A tryptophan lies in the middle of this site on Atl1, with glutamate-bearing helices and short loops around it. The target is the alkylated DNA nucleotide flippase Atl1 from Frigoribacterium sp. CG_9.8, possibly a single domain of it, and the binder is a nanobody. All structures and changes in binding described here are computed, and none is measured.

Target sequence: MLAVVEAIPPGRVVTYGDVAAAVGSHAARAVGQTLAHYGSELPWWRVIRASGHPAVDHESQALEQFRAESTPLIRSASGVFRVDLPAARWFP

Starting nanobody: QVQLVESGGGLVQAEGSLRLSCLVSGDIDKINERGWYRQAPGKQREFVARISSLGRTYYADSVRGRFTISKDNSKKTLYLQMGSLQPEDTAVYYCRLDSRRSYWGQGTQVTVSS

Co-folded model of the target and the binder:
Amino acid sequence: MLAVVEAIPPGRVVTYGDVAAAVGSHAARAVGQTLAHYGSELPWWRVIRASGHPAVDHESQALEQFRAESTPLIRSASGVFRVDLPAARWFP
Amino acid sequence: QVQLVESGGGLVQAEGSLRLSCLVSGDIDKINERGWYRQAPGKQREFVARISSLGRTYYADSVRGRFTISKDNSKKTLYLQMGSLQPEDTAVYYCRLDSRRSYWGQGTQVTVSS
Repeated sequence: MLAVVEAIPPGRVVTYGDVAAAVGSHAARAVGQTLAHYGSELPWWRVIRASGHPAVDHESQALEQFRAESTPLIRSASGVFRVDLPAARWFP
Repeated sequence: QVQLVESGGGLVQAEGSLRLSCLVSGDIDKINERGWYRQAPGKQREFVARISSLGRTYYADSVRGRFTISKDNSKKTLYLQMGSLQPEDTAVYYCRLDSRRSYWGQGTQVTVSS
């Protein structure tokens, strides 16, 4: 799991389900828990929810990173952002 | 009070080599990302190379085989060895460090003449 996350290129993203599938697991929630424990030296912002939203409680940190990497984003009229998943999705 | 200071840029002829250094000062915890980016005039900043804490290296396709990223943790320094330089490599090169936020150096100019 950690190696899959480390390999995600800047400007690209995967979902929690994508990570789970890449390691032969169907437990996307376990991916989130593992990243919370071991994510301090991983590009955690590149792993997102299937809705396009970054990790809960880390939206502003994730946005800073997405802008630094030119990750494709979609903004709503309210200013809430999400990742343009079809444009940004990377397949391990 | 984190500062990143690049050095090693300059003017070089095509097929030449340069070595960039990025000295990190200040207290940094738990680094998520270490790498080099570049920005040519009129273009968006683009990824060049990155190195993980375990030493795994990743490169943009345009520089693979020509550039080598490395780090020296004891010296708090990130390096980019650039070989077989071409005019298309002309850009301002930035080092990036991510911890709780993204830190960028001021940039160092690399100019490759034909």

Residues are numbered sequentially along each chain, without an antibody numbering scheme. The tryptophan is target W45. The nanobody's CDR1 meets the target stretch from G39 to R46, CDR2 meets E6 to P10, and CDR3 reaches W45 and the helix carrying Q65 and E69. Every substitution is in the nanobody. Each mutant is built on and compared with the best design so far, called the reference.

## Positions 53, 58 and 101

The first mutant has S to L at position 53, Y to R at 58 and R to E at 101. In CDR2, Y58 hydrogen-bonds to target E6 and rests against E6 and A7, while S53 only grazes E41. R101, in CDR3, brushes target E64 and Q65.

Given these substitutions, the model expects greatly diminished binding. No reliable complex emerges, so the cause is unclear.

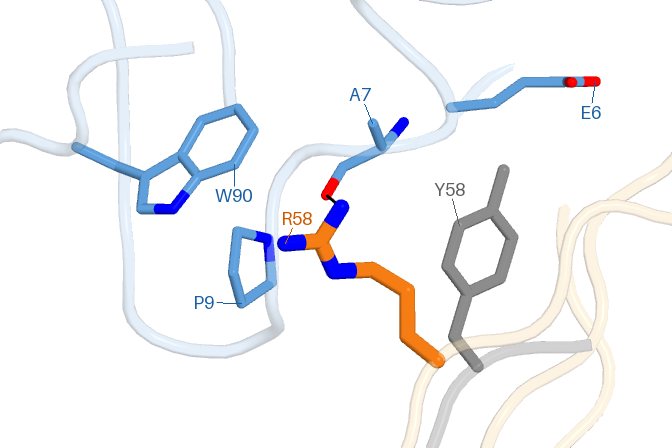
Y to R at position 58 near target E6, A7 and P9, with the old side chain gray, the new one orange and target residues blue. Dashes in these pictures mark polar contacts in a single prediction; the text follows the consensus of the predictions, so the two can differ.

## Position 102

This mutant has S to T at position 102, in CDR3, where the serine lightly touches target E64, Q65 and A68.

With threonine, the binder is predicted to hold the target more firmly, and this becomes the reference. T102 packs against target E64. Its extra methyl group probably fills a little space while the hydroxyl is kept.

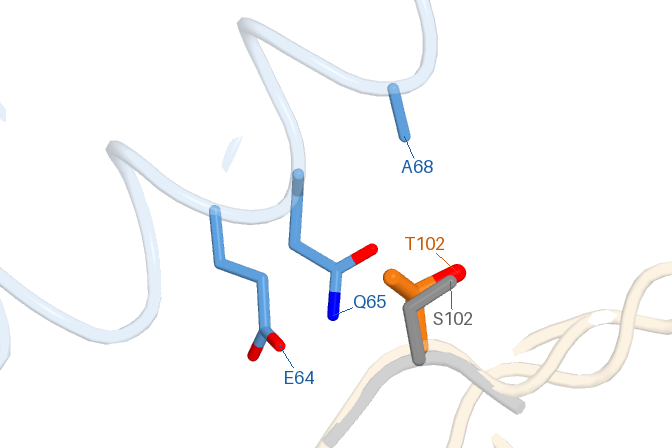
S to T at position 102, with target E64, Q65 and A68.

## Positions 32, 54 and 100

The substitutions are N to Y at position 32, L to R at 54 and R to P at 100. N32, in CDR1, hydrogen-bonds to the backbone of target G39, S40 and L42 and lies against L42 and W45. L54, in CDR2, hardly reaches target E6, and R100, in CDR3, skims Q61.

Set against the reference, the mutant is predicted to bind more weakly. Y32 contacts target S40, E41, W44 and W45 without the backbone bonds, R54 forms a salt bridge with E6, and P100 grazes Q65. The lost bonds may outweigh the gains.

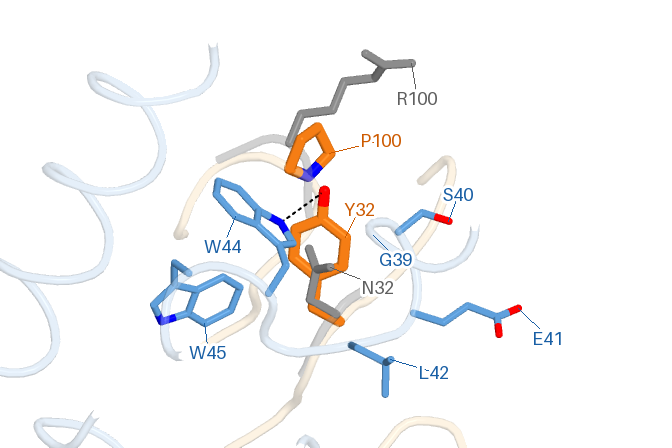
N to Y at position 32 and R to P at 100, with target S40, E41, W44 and W45.

## Position 96

Here the substitution is R to K at position 96, in CDR3. The arginine lies near target R46, hydrogen-bonds to Q65, and both packs and pairs with E69.

Judged against the reference, lysine confers much poorer predicted binding. The salt bridge survives, but the Q65 bond and the packing go, as does the bond from binder Y58 to target E6. Charge alone seems insufficient: arginine's broad, flat tip can serve several partners at once.

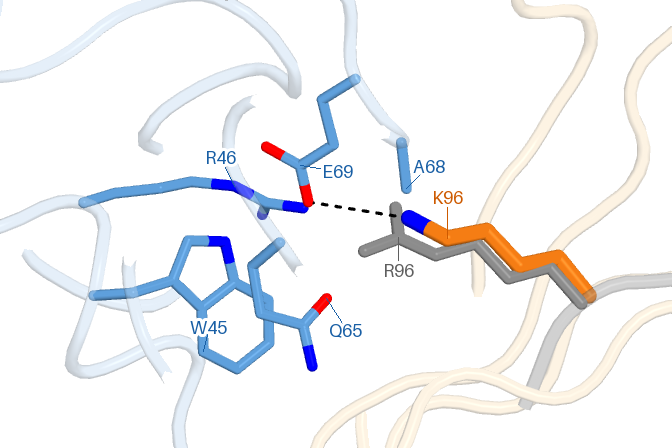
R to K at position 96, with target R46, Q65 and E69.

## Positions 32 and 54

This mutant pairs N to Y at position 32 with L to R at 54. N32 bonds to the backbone of the target's G39 to L42 loop, and L54 sits just within reach of E6.

With this pair, the modelled complex seems far more loosely bound and has no dependable pose. The earlier triple mutant fared less badly and differs only by P100, which suggests that proline helps in this background.

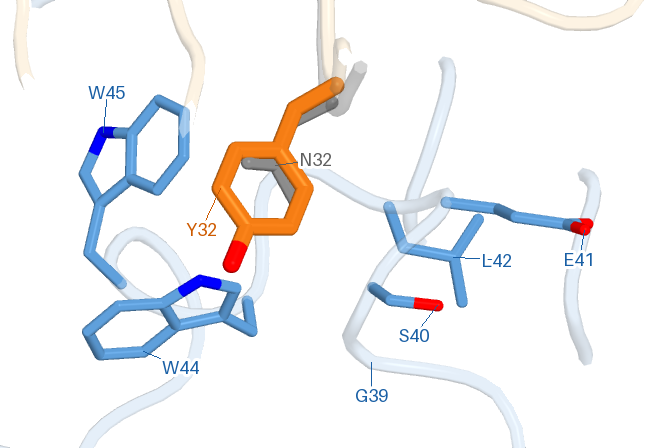
N to Y at position 32, with target G39, S40, L42 and W45.

## Position 56

The substitution is R to H at position 56, in CDR2, where the arginine lies against target E6 and forms a salt bridge with it.

Given histidine, the model expects sharply diminished binding. H56 makes only a hydrogen bond to target E6. Being shorter and mostly uncharged, it is probably a poor partner for the glutamate.

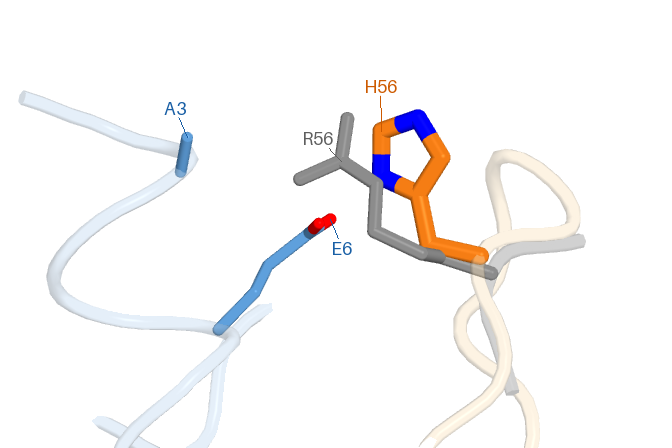
R to H at position 56, with target A3 and E6.

## Positions 32 and 53

This mutant has N to H at position 32 and S to A at 53. N32 bonds to the backbone of target G39, S40 and L42, and S53 brushes E41.

With both, the binder is predicted to hold the target less firmly. H32 keeps the S40 and L42 bonds but not the one to G39. A53 settles against target E41 and L54 against E6, while Y58 loses its E6 bond. The missing bonds may be the cost, though neither substitution is isolated.

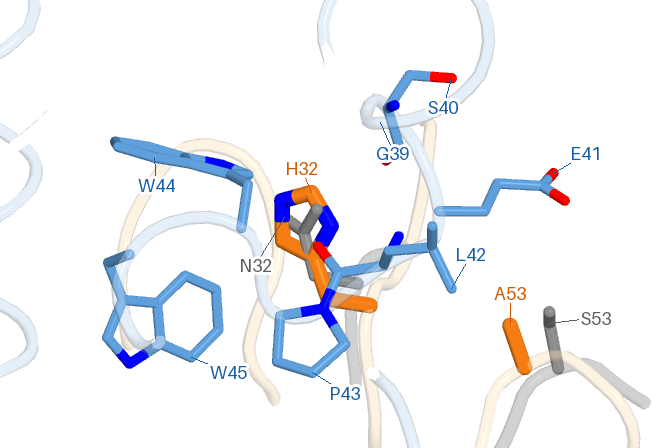
N to H at position 32 and S to A at 53, with target G39, S40, E41 and L42.

## Positions 54 and 100

The substitutions are L to R at position 54 and R to P at 100. The old residues make only glancing contact, with target E6 and Q61 respectively.

Versus the reference, the mutant binds more tightly in the prediction, and both substitutions are carried forward. R54 takes over the salt bridge to target E6 from R56. The backbone at P100 hydrogen-bonds to target Q61 and Q65, although R96 loses its Q65 bond and E69 packing. Proline may steady CDR3, but the credit belongs to the pair. Adding Y32 to this pair gives the weaker triple mutant seen earlier, so tyrosine appears costly in this background.

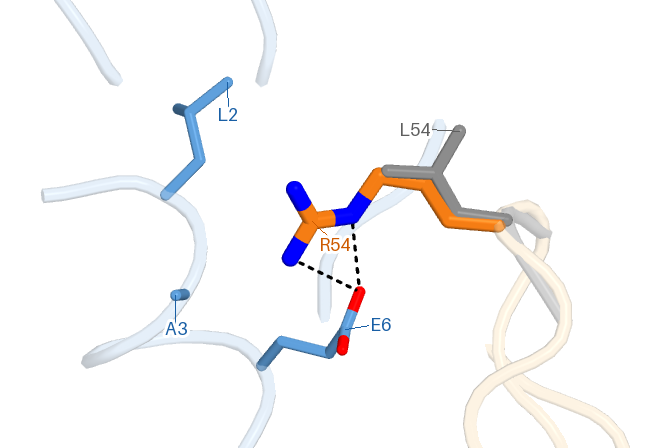
L to R at position 54, with target L2, A3 and E6.

## Positions 32 and 58

This mutant combines N to Y at position 32 with Y to F at 58. N32 holds the target loop's backbone and touches W45. Y58 covers target E6 and A7 and hydrogen-bonds to E6.

Judged against the reference, the pair confers greatly diminished binding in the model. Y32 again trades backbone bonds for packing, and F58 stays in place but has no hydroxyl to offer target E6. New polar contacts from binder R56 and R96 apparently fail to compensate.

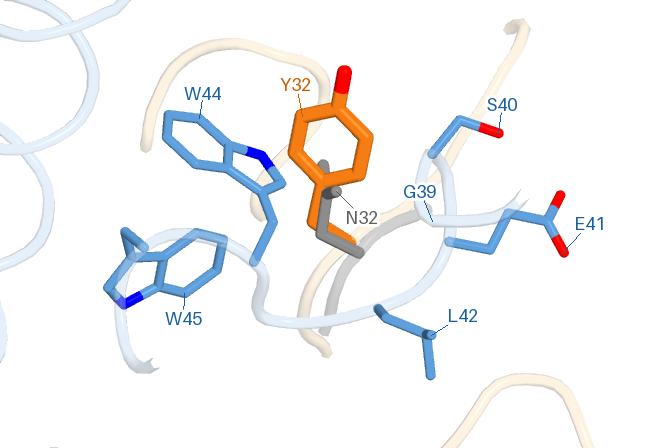
N to Y at position 32, with target S40, E41, W44 and W45.

## Positions 50 and 52

Two CDR2 residues change: R to I at position 50 and S to H at 52. R50 hydrogen-bonds to the backbone of target E6, A7 and I8 and leans on P10, near R46. S52 touches and hydrogen-bonds to target E6.

With these, the complex is predicted to be much more loosely bound, and its arrangement is uncertain. Isoleucine's side chain cannot bond to backbone carbonyls, and histidine may crowd the glutamate.

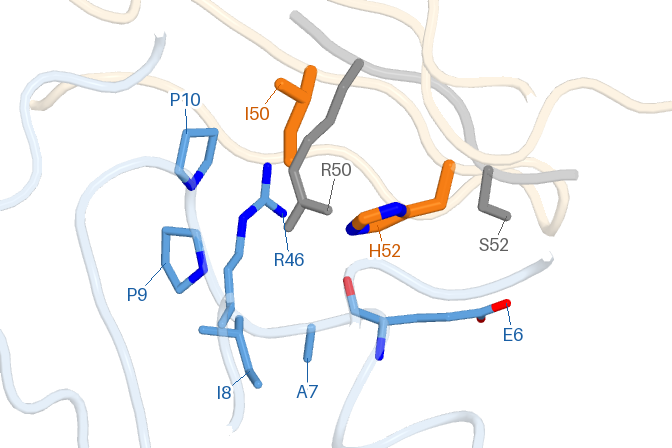
R to I at position 50 and S to H at 52, with target E6, A7, I8 and P10.

## Positions 32, 98 and 101

The mutant has N to L at position 32, D to Y at 98 and R to Y at 101. N32 bonds to the target loop and shares target W45 with D98, in CDR3, which also hydrogen-bonds to Q65. R101 skims target E64 and Q65.

Given all three, the model expects far weaker binding and finds no convincing pose. Crowding around target W45 is possible, but there are no contacts to confirm it.

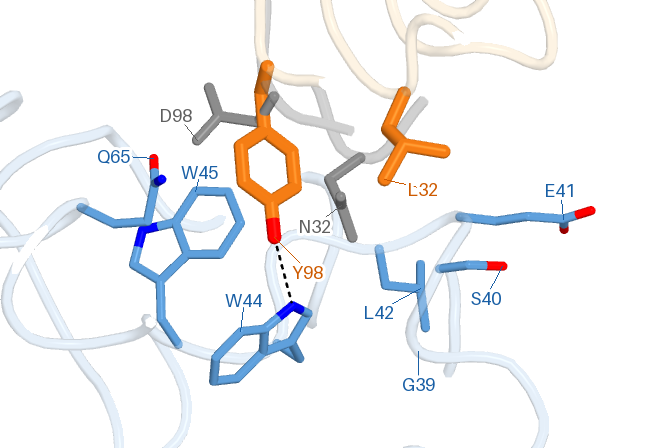
N to L at position 32 and D to Y at 98, with target S40, L42, W45 and Q65.

## Positions 32, 53 and 98

Here the substitutions are N to Y at position 32, S to A at 53 and D to A at 98. N32 bonds to the target loop's backbone, S53 now rests on target E41, and D98 touches W45 and bonds to Q65.

With this set, the binder is predicted to hold the target more firmly, and it becomes the reference. Y32 spreads over target S40, E41, L42, W44 and W45 and hydrogen-bonds to W44. A53 and A98 keep the packing of the residues they replace. Binder R96 regains its Q65 bond and E69 packing, though P100 loses its Q65 bond.

Earlier Y32 mutants all kept D98 and S53. Removing a charge beside target W45 may let a nonpolar contact pay off, but no single substitution can be credited.

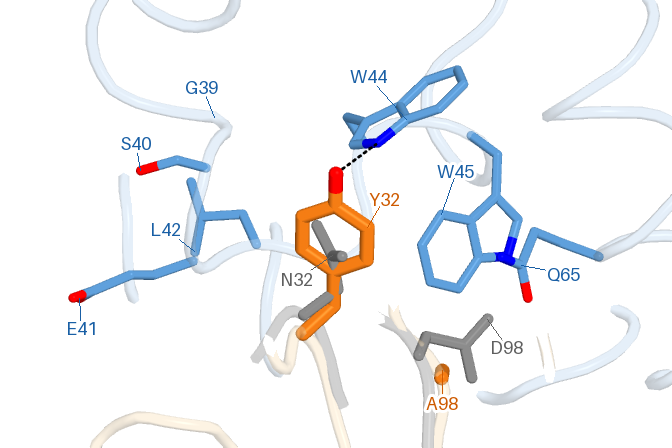
N to Y at position 32 and D to A at 98, with target L42, W44, W45 and Q65.

## Position 50

The substitution is R to S at position 50, where the arginine bonds to the backbone of target E6, A7 and I8 and lies on P10.

Compared with the reference, the serine mutant is predicted to bind more weakly. S50 only grazes target P10, and neighboring CDR2 contacts shift. Serine is probably too short to reach the carbonyls at the end of the helix.

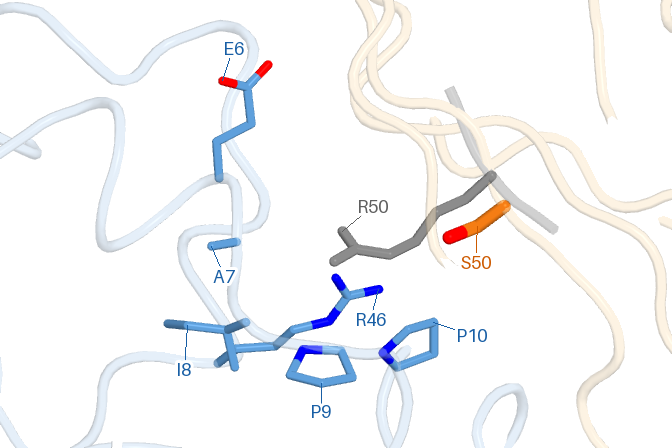
R to S at position 50, with target E6, A7, I8 and P10.

## Position 100

This mutant has P to S at position 100. The proline now only brushes target Q61, E64 and Q65.

Serine confers essentially no change in predicted binding, so the proline stays. S100 makes the same faint contacts. Any earlier benefit here may owe more to removing arginine than to proline's rigidity.

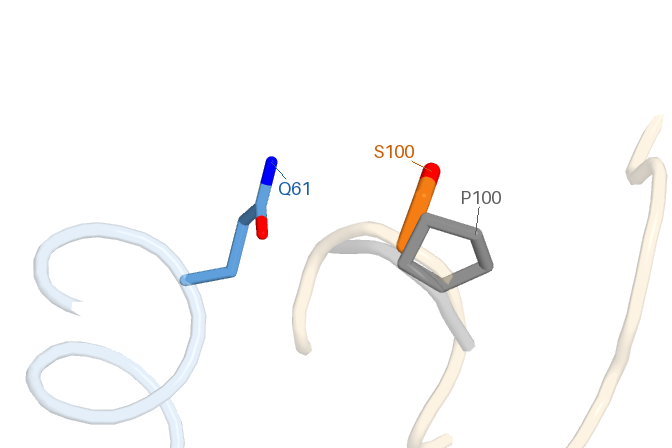
P to S at position 100, with target Q61.

## Position 32

The substitution is Y to V at position 32. The tyrosine covers target S40, E41, L42, W44 and W45 and bonds to W44.

With valine, the modelled complex seems about as tightly bound, and the reference is unchanged. V32 packs against target L42, P43 and W45, while binder Y58, R101 and T102 pick up contacts. A compact nonpolar group appears sufficient in this background.

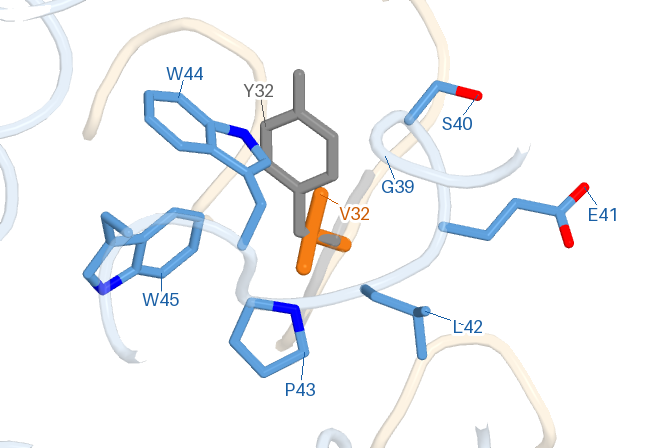
Y to V at position 32, with target L42, P43, W44 and W45.

## Positions 50, 58 and 96

The mutant has R to N at position 50, Y to F at 58 and R to T at 96. R50 bonds to the target backbone from E6 to I8, Y58 rests on E6 and A7, and R96 engages Q65 and E69.

Given these, the model expects severely diminished binding, with no trustworthy pose. Losing both arginines is the likely cause, since replacing either alone already weakens predicted binding.

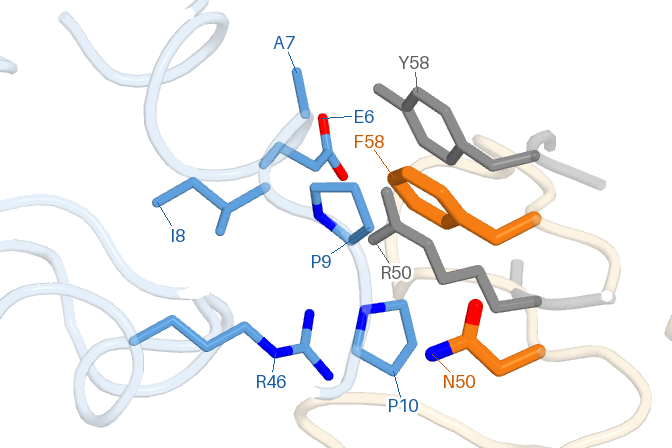
R to N at position 50 and Y to F at 58, with target E6, A7, I8 and P10.

## Positions 32, 33 and 58

The substitutions are Y to V at position 32, E to I at 33 and Y to R at 58. Y32 covers the target loop and W45, and Y58 lies on E6 and A7. E33, in CDR1, forms a salt bridge with target R46, close to E69.

With these, the binder is predicted to hold the target far less firmly, and it cannot be placed reliably. Valine alone is tolerated, so suspicion falls on the lost salt bridge, the lost ring at position 58, or both.

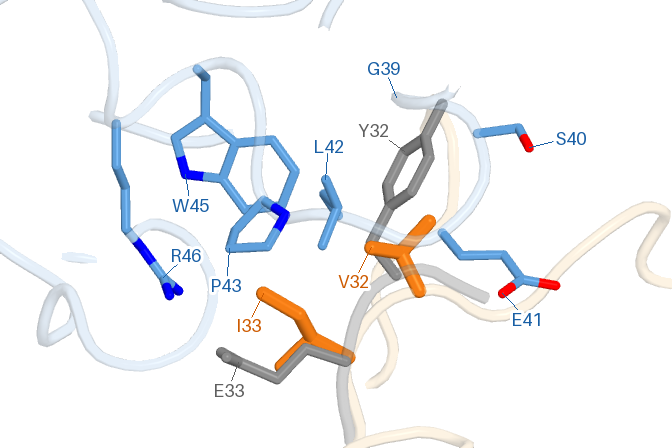
Y to V at position 32 and E to I at 33, laid onto the earlier design's pose, with target L42, W45 and R46.

## Position 32

This mutant has Y to F at position 32, where the tyrosine packs along the target loop and W45 and hydrogen-bonds to W44.

Mutant and reference bind about equally in the prediction, and tyrosine is kept. F32 touches target W44 and W45 without the hydrogen bond. As with valine, the hydroxyl looks dispensable.

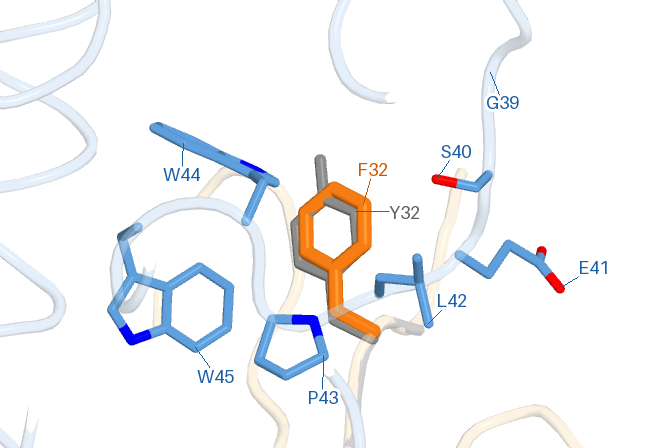
Y to F at position 32, with target W44 and W45.

## Positions 50 and 56

The substitutions are R to H at position 50 and R to N at 56. R50 holds the backbone of target E6, A7 and I8 and touches P10, while R56 now only skims A3 and E6.

Judged against the reference, the pair confers much weaker predicted binding. H50 keeps only the contact with target P10, and N56 hydrogen-bonds to E6. The lost backbone bonds probably matter, and less positive charge near E6 may add to the cost.

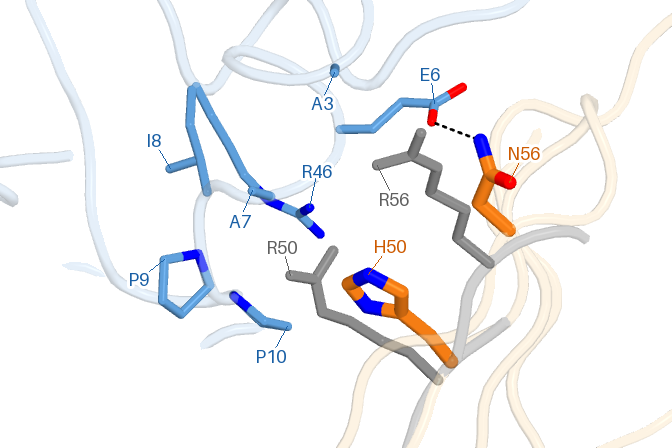
R to H at position 50 and R to N at 56, with target A3, E6, A7, I8 and P10.

## What the target wants

The best design overall carries Y32, A53, R54, A98, P100 and T102. It has a confidently modelled interface and is predicted to bind far better than the starting nanobody.

Final sequence: QVQLVESGGGLVQAEGSLRLSCLVSGDIDKIYERGWYRQAPGKQREFVARISARGRTYYADSVRGRFTISKDNSKKTLYLQMGSLQPEDTAVYYCRLASPRTYWGQGTQVTVSS

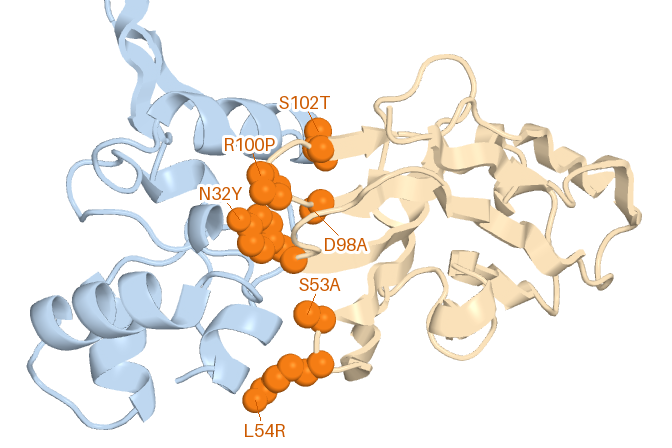
The final complex, with the target pale blue, the binder pale orange and side chains that differ from the start as orange spheres.

The predictions favor arginine at binder position 50, to reach the target backbone from E6 to I8, and at 96, to engage both Q65 and E69. They also favor positive charge around target E6, supplied by R54 and R56. Binder E33, opposite target R46, and Y58, on E6 and A7, look worth keeping, though neither is changed alone.

Against target W45, the favored combination is a nonpolar or aromatic residue at binder position 32 with alanine at 98 and 53. Tyrosine, phenylalanine and valine serve about equally there, whereas every replacement of N32 fares worse while D98 remains. Along the target's E64 helix, threonine is preferred to serine at binder position 102, and position 100 accepts proline or serine.

The predictions argue against shortening the arginines at binder positions 50, 56 and 96. Even lysine at 96, which keeps the charge, carries a large predicted cost.